# Editing a nanobody against a mycobacterial DUF732 protein

The target is a DUF732 domain-containing protein from Mycobacteriaceae.

Target sequence: MFSRLTTASAIVAAALGSTLALSTGTATASPAQDEQFANILTQLDIPHESPEQAATLGNHICRLLAENGAAGPNPVPVVRGVVTTLTNGGLEKGQAVQVMRASAAIYCPQFGSVMGR

Starting nanobody, numbered sequentially rather than by an antibody scheme: QVQLVESGGGLVQAGGSLRLSCAASGFTIKGNIVAWYRQAPGKEREWVAAIITGISSTKYADSVKGRFTISRDNAKNTVYLQMNSLKPEDTAVYYCYVHDYDDYWGQGTQVTVSA

Predicted starting complex, target first:
Amino acid sequence: MFSRLTTASAIVAAALGSTLALSTGTATASPAQDEQFANILTQLDIPHESPEQAATLGNHICRLLAENGAAGPNPVPVVRGVVTTLTNGGLEKGQAVQVMRASAAIYCPQFGSVMGR
Amino acid sequence: QVQLVESGGGLVQAGGSLRLSCAASGFTIKGNIVAWYRQAPGKEREWVAAIITGISSTKYADSVKGRFTISRDNAKNTVYLQMNSLKPEDTAVYYCYVHDYDDYWGQGTQVTVSA
Repeated sequence: MFSRLTTASAIVAAALGSTLALSTGTATASPAQDEQFANILTQLDIPHESPEQAATLGNHICRLLAENGAAGPNPVPVVRGVVTTLTNGGLEKGQAVQVMRASAAIYCPQFGSVMGR
Repeated sequence: QVQLVESGGGLVQAGGSLRLSCAASGFTIKGNIVAWYRQAPGKEREWVAAIITGISSTKYADSVKGRFTISRDNAKNTVYLQMNSLKPEDTAVYYCYVHDYDDYWGQGTQVTVSA
């Protein structure tokens, strides 16, 4: 279907593959979400090599939240533990909190409510 | 099955250098926080250095700043600790550590620094 709508598809093969981006703004890990996360890291003065590399941290934080039970009955220790893990890795506490919040907002929004405000 | 294997320890004279390696299997170090700890005889295990492998963030204990450098090689799934200007008080068993879902420790590698 969409391939017929792209009559310049041979020339714009990149446009063909790309425009199933009807998932833009969803919770899927997309290049745009990785750029958004990387921009937040830049605003926080956190060096990173590329949006793709930076996204590995965001996804790891989401995995820590999920596997340690942030959706469970006692999310506060889980959230605090993620912040502690990040500060042990060299982030300042304010950076760690904002990185965790950004990771949840971009990659695992189901944990957004446990971040508080 | 997560496994961490340390290597590169040994006997070295004060002022010398050693490079420790922590090879990981059963998970990728990319995106993880990896740390080195050490334990001298009769002392509590102490934190030495850490790296957030998804970004360029490192942190060092004050006792090793300027002498030790933590780094990674994502292609080899390995973290390194370069130890320069070694002192007798650096003598300890060095452990690689990851908190992934549980706490994972390597078996340790002995570093002995002689006067």

All structures and binding outcomes here are computer predictions, not measurements.

## CDR3 and CDR2

Round 1. What does the binder edit Y101->F do in CDR3?

Result: Predicted binding is about the same, and the template keeps Y101. Both rings rest against target E67, and phenylalanine also reaches N68. The tyrosine hydroxyl seems to add little.

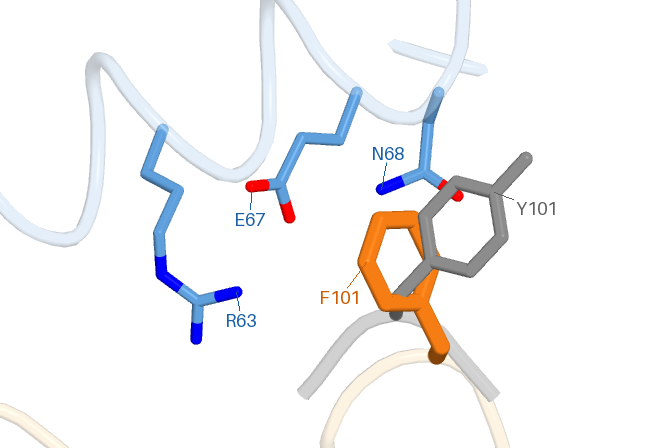
Y101->F near target R63, E67 and N68, with the old side chain gray, the new one orange and target residues blue. Each close-up shows one of several predicted models, with close polar atoms joined by dashes; the text counts only contacts that most of the models share.

Round 2. How does S57->Y in CDR2 fare?

Result: It is predicted to weaken binding and is dropped. Binder S57 hydrogen-bonds to the backbone of target G89. The variant cannot be placed reliably, but a bulky ring may be unable to reproduce that close approach.

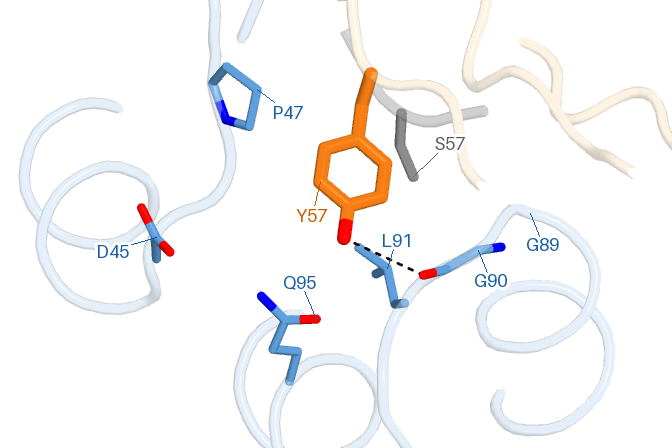
S57->Y near target P47, G89, G90 and L91.

Round 3. What follows from G54->P in CDR2?

Result: The modelled interaction gets weaker, so glycine stays. Binder G54 only grazes target Q53, A54 and T56, and the variant's position is uncertain. Proline restricts the backbone, which may not suit the loop in this template.

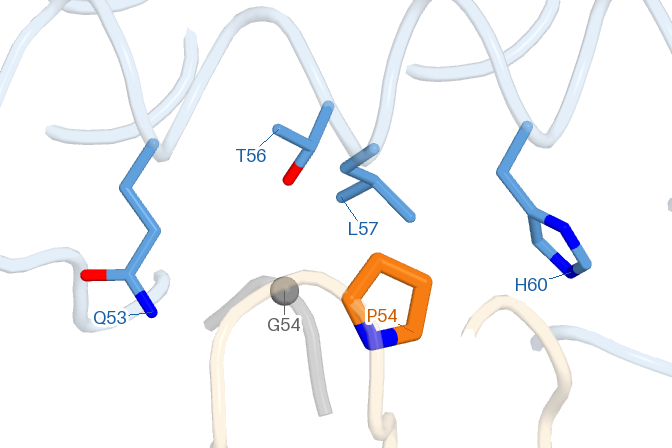
G54->P near target Q53, T56, L57 and H60.

Round 4. What happens with I55->R in CDR2?

Result: Predicted binding is much weaker, and the edit is discarded. Binder I55 nestles against target I46 and L57. No dependable arrangement emerges for arginine, whose charge is probably costly in this hydrophobic patch.

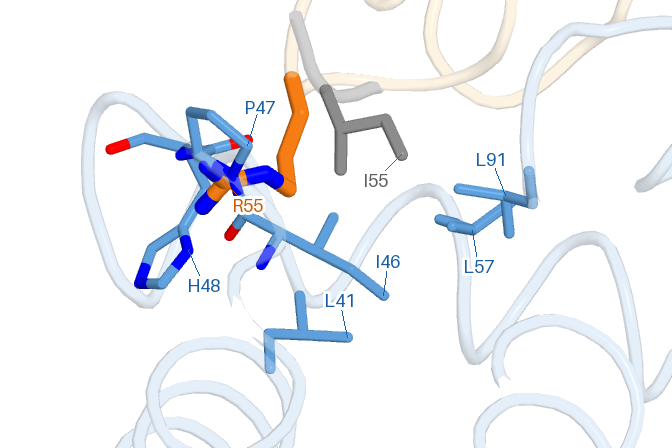
I55->R, overlaid on the template's pose, near target I46, P47, H48 and L57.

Round 5. What if G31->S in CDR1 and I52->T in CDR2 accompany I55->R?

Result: The set is predicted to be damaging and is not kept. In the template, binder G31 skims target T56, L57 and H60, while I52 lies against L57, G89 and L91. The variant has no reliable placement. Both isoleucines give way to more polar residues, but I55->R could account for the loss alone.

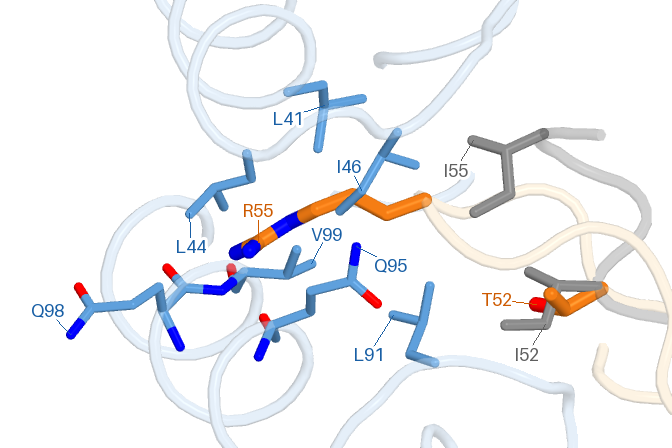
I55->R and I52->T, overlaid on the template's pose, near target L41, I46 and L91.

## The loops facing the target's H60 helix

Round 6. How do N32->H in CDR1, T58->Q in CDR2 and Y101->R in CDR3 fare together?

Result: Predicted binding is stronger, and all three enter the template. Binder H32 settles against target H60, which asparagine only brushed. Binder R101 keeps the contact with target E67 and adds a hydrogen bond to its backbone. Position 58 remains marginal to target G89 and G90. The new contacts may help, but no edit is isolated.

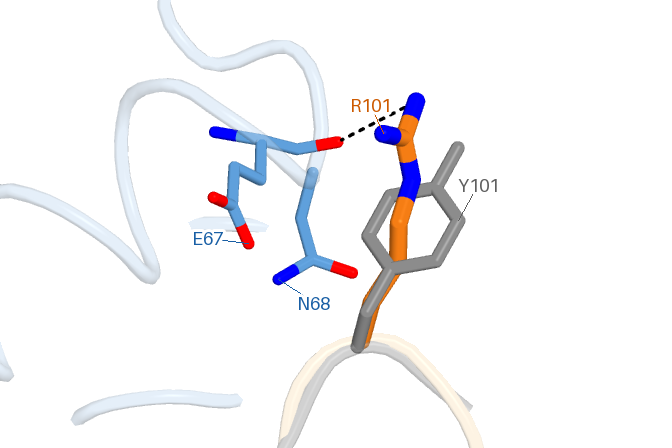
Y101->R near target E67 and N68.

Round 7. What comes of combining G31->Y, T53->S, S57->A and D100->T across the three CDRs?

Result: The modelled interaction gets far weaker, and the template is unchanged. Binder G31 now has a backbone hydrogen bond to target T56, which a large ring might disturb, and alanine cannot make the side-chain bond from binder S57 to target G89. Binder T53 hardly meets target Q53, and D100 sits near the like charge of target E67. With the variant's placement uncertain, the cause stays unresolved.

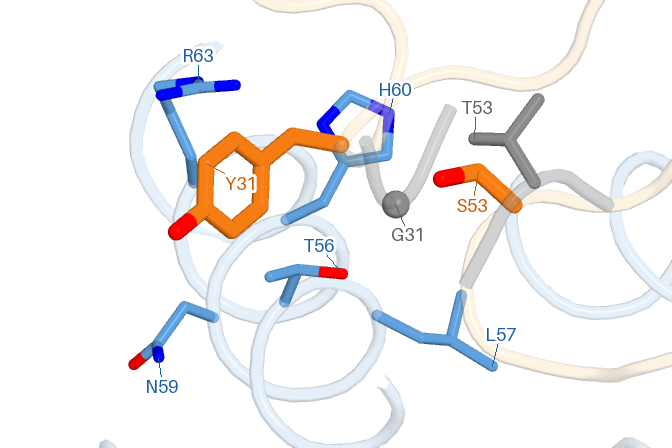
G31->Y and T53->S, overlaid on the template's pose, near target T56, L57, H60 and R63.

Round 8. What does H99->D do in CDR3?

Result: It is predicted to strengthen binding and joins the template. Histidine lightly touches target H60 and L64, and aspartate is similarly loose near H60 and T85. Binder R101 stops resting against target E67. These contacts do not explain the gain.

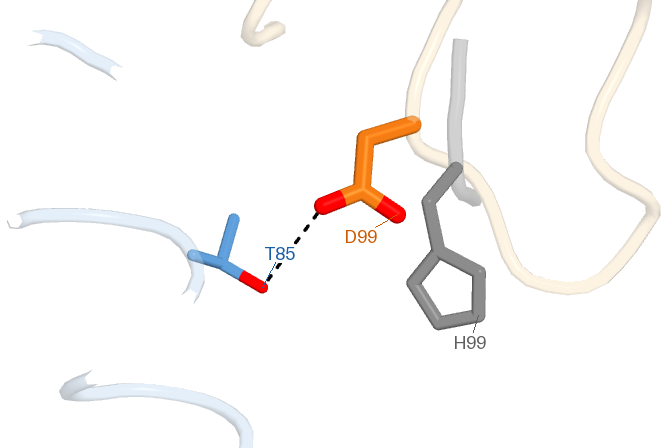
H99->D near target T85.

Round 9. How does G31->Q in CDR1 fare?

Result: Predicted binding is far weaker, so G31 remains. Its backbone hydrogen bond moves from target T56 to H60. Binder K30 leaves target T56, and binder S56 loses its backbone bond and contact with target P47. Binder I33 and R101 gain contacts with target L86 and E67, respectively, but the added side chain appears to shift the loops unfavorably.

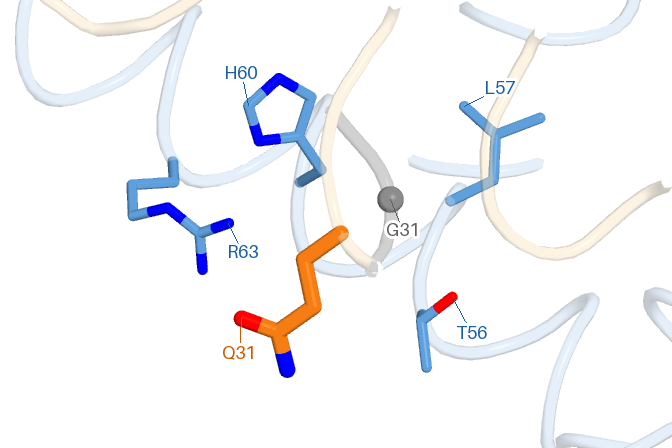
G31->Q near target T56, L57, H60 and R63.

## Contacts along the target's helices

Round 10. What is the effect of I55->V in CDR2?

Result: The edit is predicted to be tolerated, with no real gain, and I55 stays. Valine keeps the contacts with target I46, H48 and L57 but misses A54, while binder R101 returns to target E67. Beside the arginine outcome, this suggests that hydrophobic character matters more than exact size.

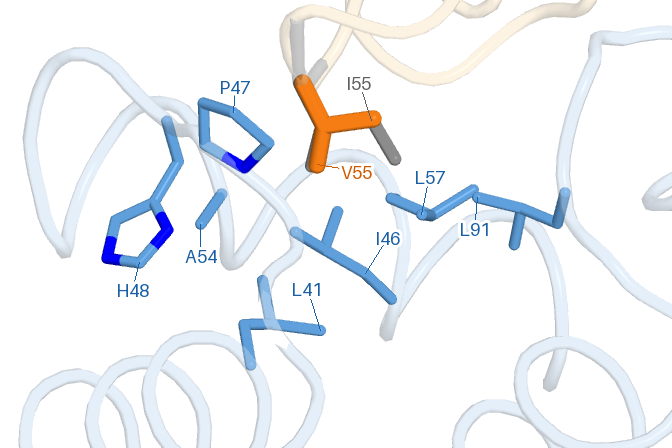
I55->V near target I46, H48, A54 and L57.

Round 11. And I33->V in CDR1?

Result: The modelled interaction gets stronger, and the template takes V33. Both side chains lean on target T85, and binder R101 regains contact with target E67. That also happens in round 10 without benefit, so the contacts leave this improvement unexplained.

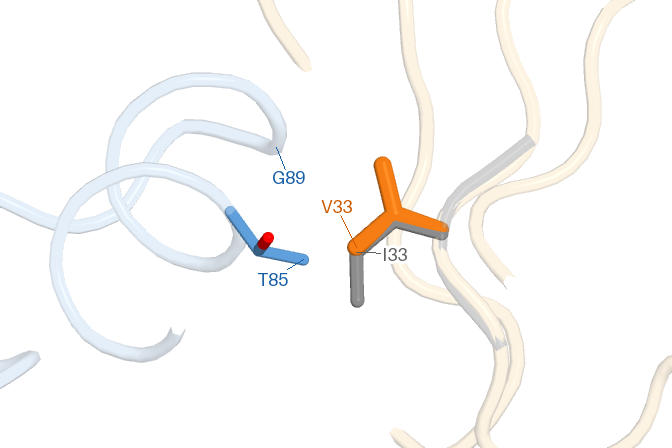
I33->V near target T85 and G89, with the old binder overlaid on the new pose.

Round 12. What does R101->F do in CDR3?

Result: It is predicted to be advantageous and is carried forward. Arginine lies against target E67, whereas phenylalanine occupies a largely hydrophobic patch of L64, N68, V78, G81 and V82. Binder D99 trades a hydrogen bond to target H60 for one to N88, binder N74 bonds to target Q53, and binder D100 no longer sits close to target E67. Phenylalanine stays beside E67 in round 1, so reaching this patch seems to depend on the intervening edits.

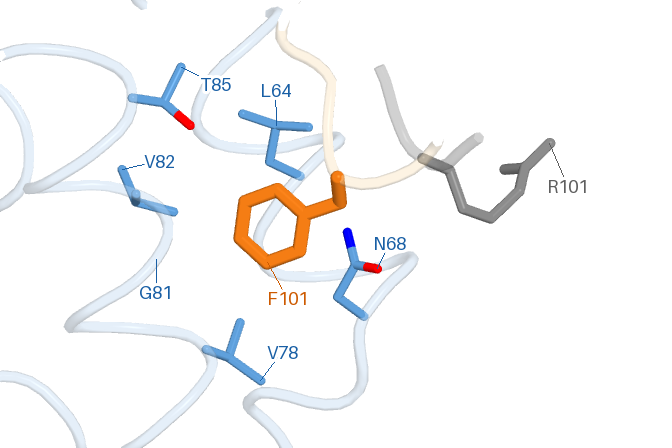
R101->F near target L64, N68, V78, G81 and V82, with the old binder overlaid on the new pose.

## CDR1, CDR2 and their surroundings

Round 13. How does S57->Y fare in the current template?

Result: Predicted binding is much weaker, and serine is retained. Binder S57 still bonds to the backbone of target G89, and the tyrosine variant again cannot be located with confidence. A small polar residue seems better suited here.

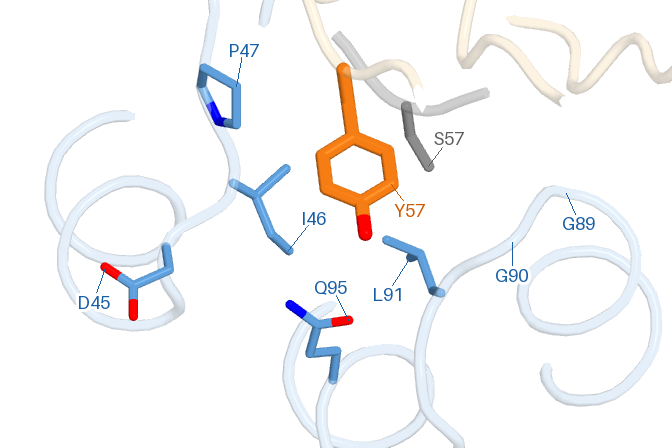
S57->Y near target P47, G89, G90 and L91.

Round 14. What follows from G31->S, I51->L and F101->L, one in each CDR?

Result: Together they are predicted to weaken binding greatly, and none is kept. Binder L101 falls back to target E67, leaving the hydrophobic patch. Binder S31 loses the backbone bond to target T56, although H32 gains bonds to that threonine. Binder R72 loses its salt bridge to target E49, while position 51 stays peripheral to target G89. Vacating the patch is a plausible cause, but is not tested alone.

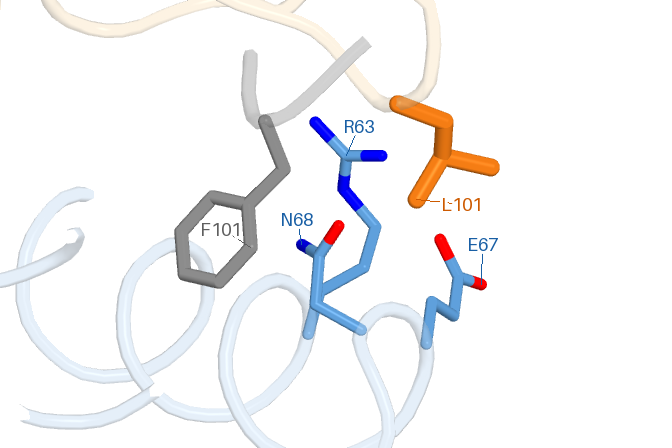
F101->L near target R63, E67 and N68, with the old binder overlaid on the new pose.

Round 15. What does G54->P do in this template?

Result: The modelled interaction gets much weaker, and the edit is set aside. Binder G54 now makes a backbone-to-backbone hydrogen bond with target A54. Proline lacks an amide hydrogen and stiffens the loop, either of which could upset this arrangement, though the variant's placement is unreliable.

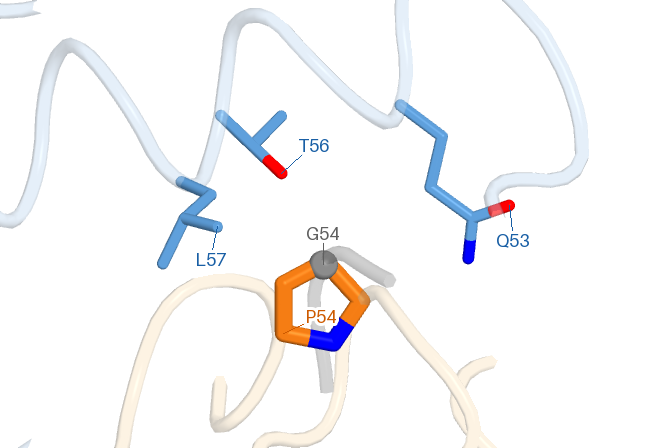
G54->P near target Q53, T56 and L57.

Round 16. What about G31->I in CDR1?

Result: It is predicted to be highly damaging, and the template keeps glycine. The variant yields no trustworthy arrangement. With the backbone of binder G31 bonded to target T56, this loop conformation may leave little room for a side chain.

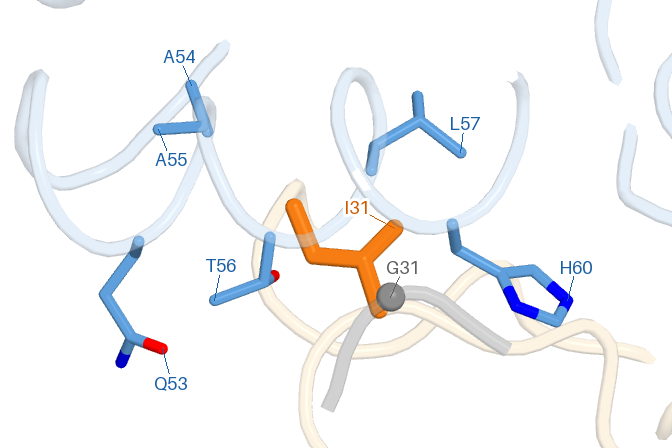
G31->I, overlaid on the template's pose, near target T56, L57 and H60.

Round 17. How does S56->D in CDR2 fare?

Result: Predicted binding is essentially unchanged, and S56 stays. Both residues touch target P47 and bond to it backbone to backbone, which need not depend on the side chain. Aspartate approaches the like charge of target E49 at no evident net cost.

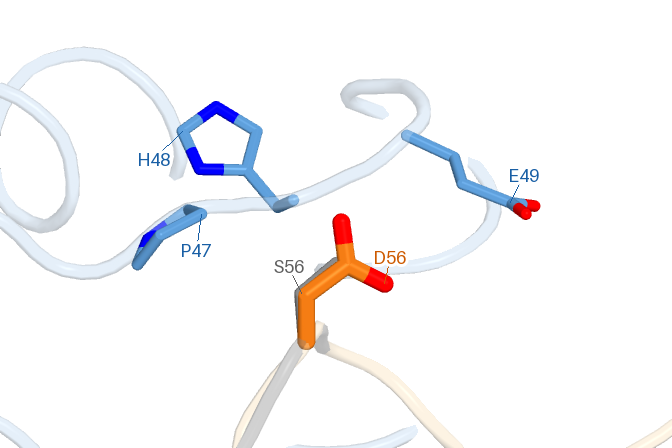
S56->D near target P47, H48 and E49.

Round 18. What happens when K30->D, G31->I and H32->L in CDR1 are combined with G54->P in CDR2?

Result: Predicted binding is stronger, and all four are adopted. Binder D30 replaces lysine's contact with target T56 with a hydrogen bond to H60 and a salt bridge to R63. Binder L32 extends beyond target H60 to T85 and L86. Binder I31 gives up the bond to target T56 and only skims H60. Binder P54 loses the bond to target A54, but lies against T56 and L57 and bonds to T56 through its backbone.

Binder V33, Y37 and W47 also engage target N88, while binder I52 and I55 shed some hydrophobic contacts. G31->I and G54->P are each predicted to be damaging alone, so the loops probably settle into a new arrangement that accommodates them. No single edit can take the credit.

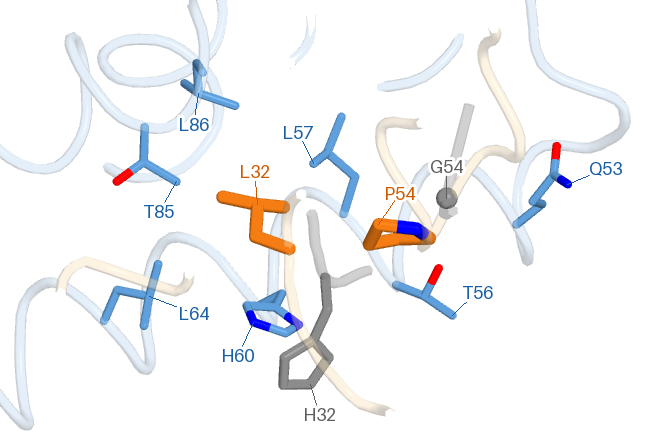
G54->P and H32->L near target T56, L57, H60, T85 and L86.

## The resulting nanobody

Round 18 gives the best design, with a confidently modelled interface and predicted binding far stronger than at the start. It carries K30->D, G31->I, N32->L, I33->V, G54->P, T58->Q, H99->D and Y101->F.

Final sequence: QVQLVESGGGLVQAGGSLRLSCAASGFTIDILVVAWYRQAPGKEREWVAAIITPISSQKYADSVKGRFTISRDNAKNTVYLQMNSLKPEDTAVYYCYVDDFDDYWGQGTQVTVSA

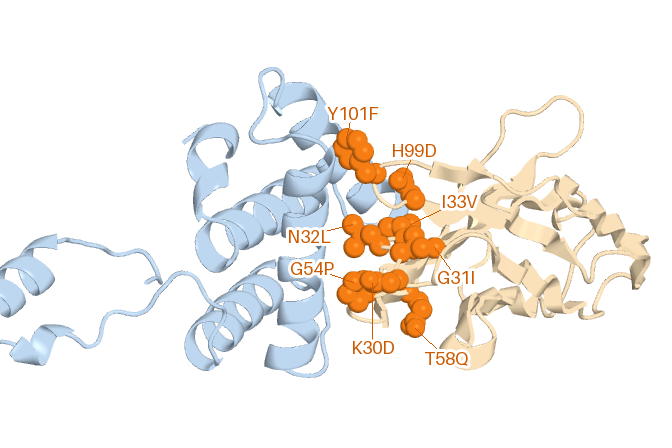
The final complex, with the target pale blue, the binder pale orange and side chains that differ from the start as orange spheres.

## What this target wants from a binder

The predictions favor hydrophobic side chains at several sites. Binder F101 covers target N68, V78, G81 and V82, and L32 and V33 meet the surface around target T85. Binder I52 lies against target G89 and L91, while P54 and I55 cover target L57.

Polar contacts surround these sites in the favored design. Acidic binder D30 pairs with target H60 and R63, and D100 also bonds to H60. Target N88 forms hydrogen bonds with binder Y37, W47, Y97 and D99, the last of which also bonds to target T85.

The predictions argue against arginine at binder position 55 and tyrosine at 57, where a branched hydrophobic residue and a small polar one fare better. They also discourage replacing G31 or introducing P54 in isolation: these edits appear in a favored design only together, alongside D30 and L32.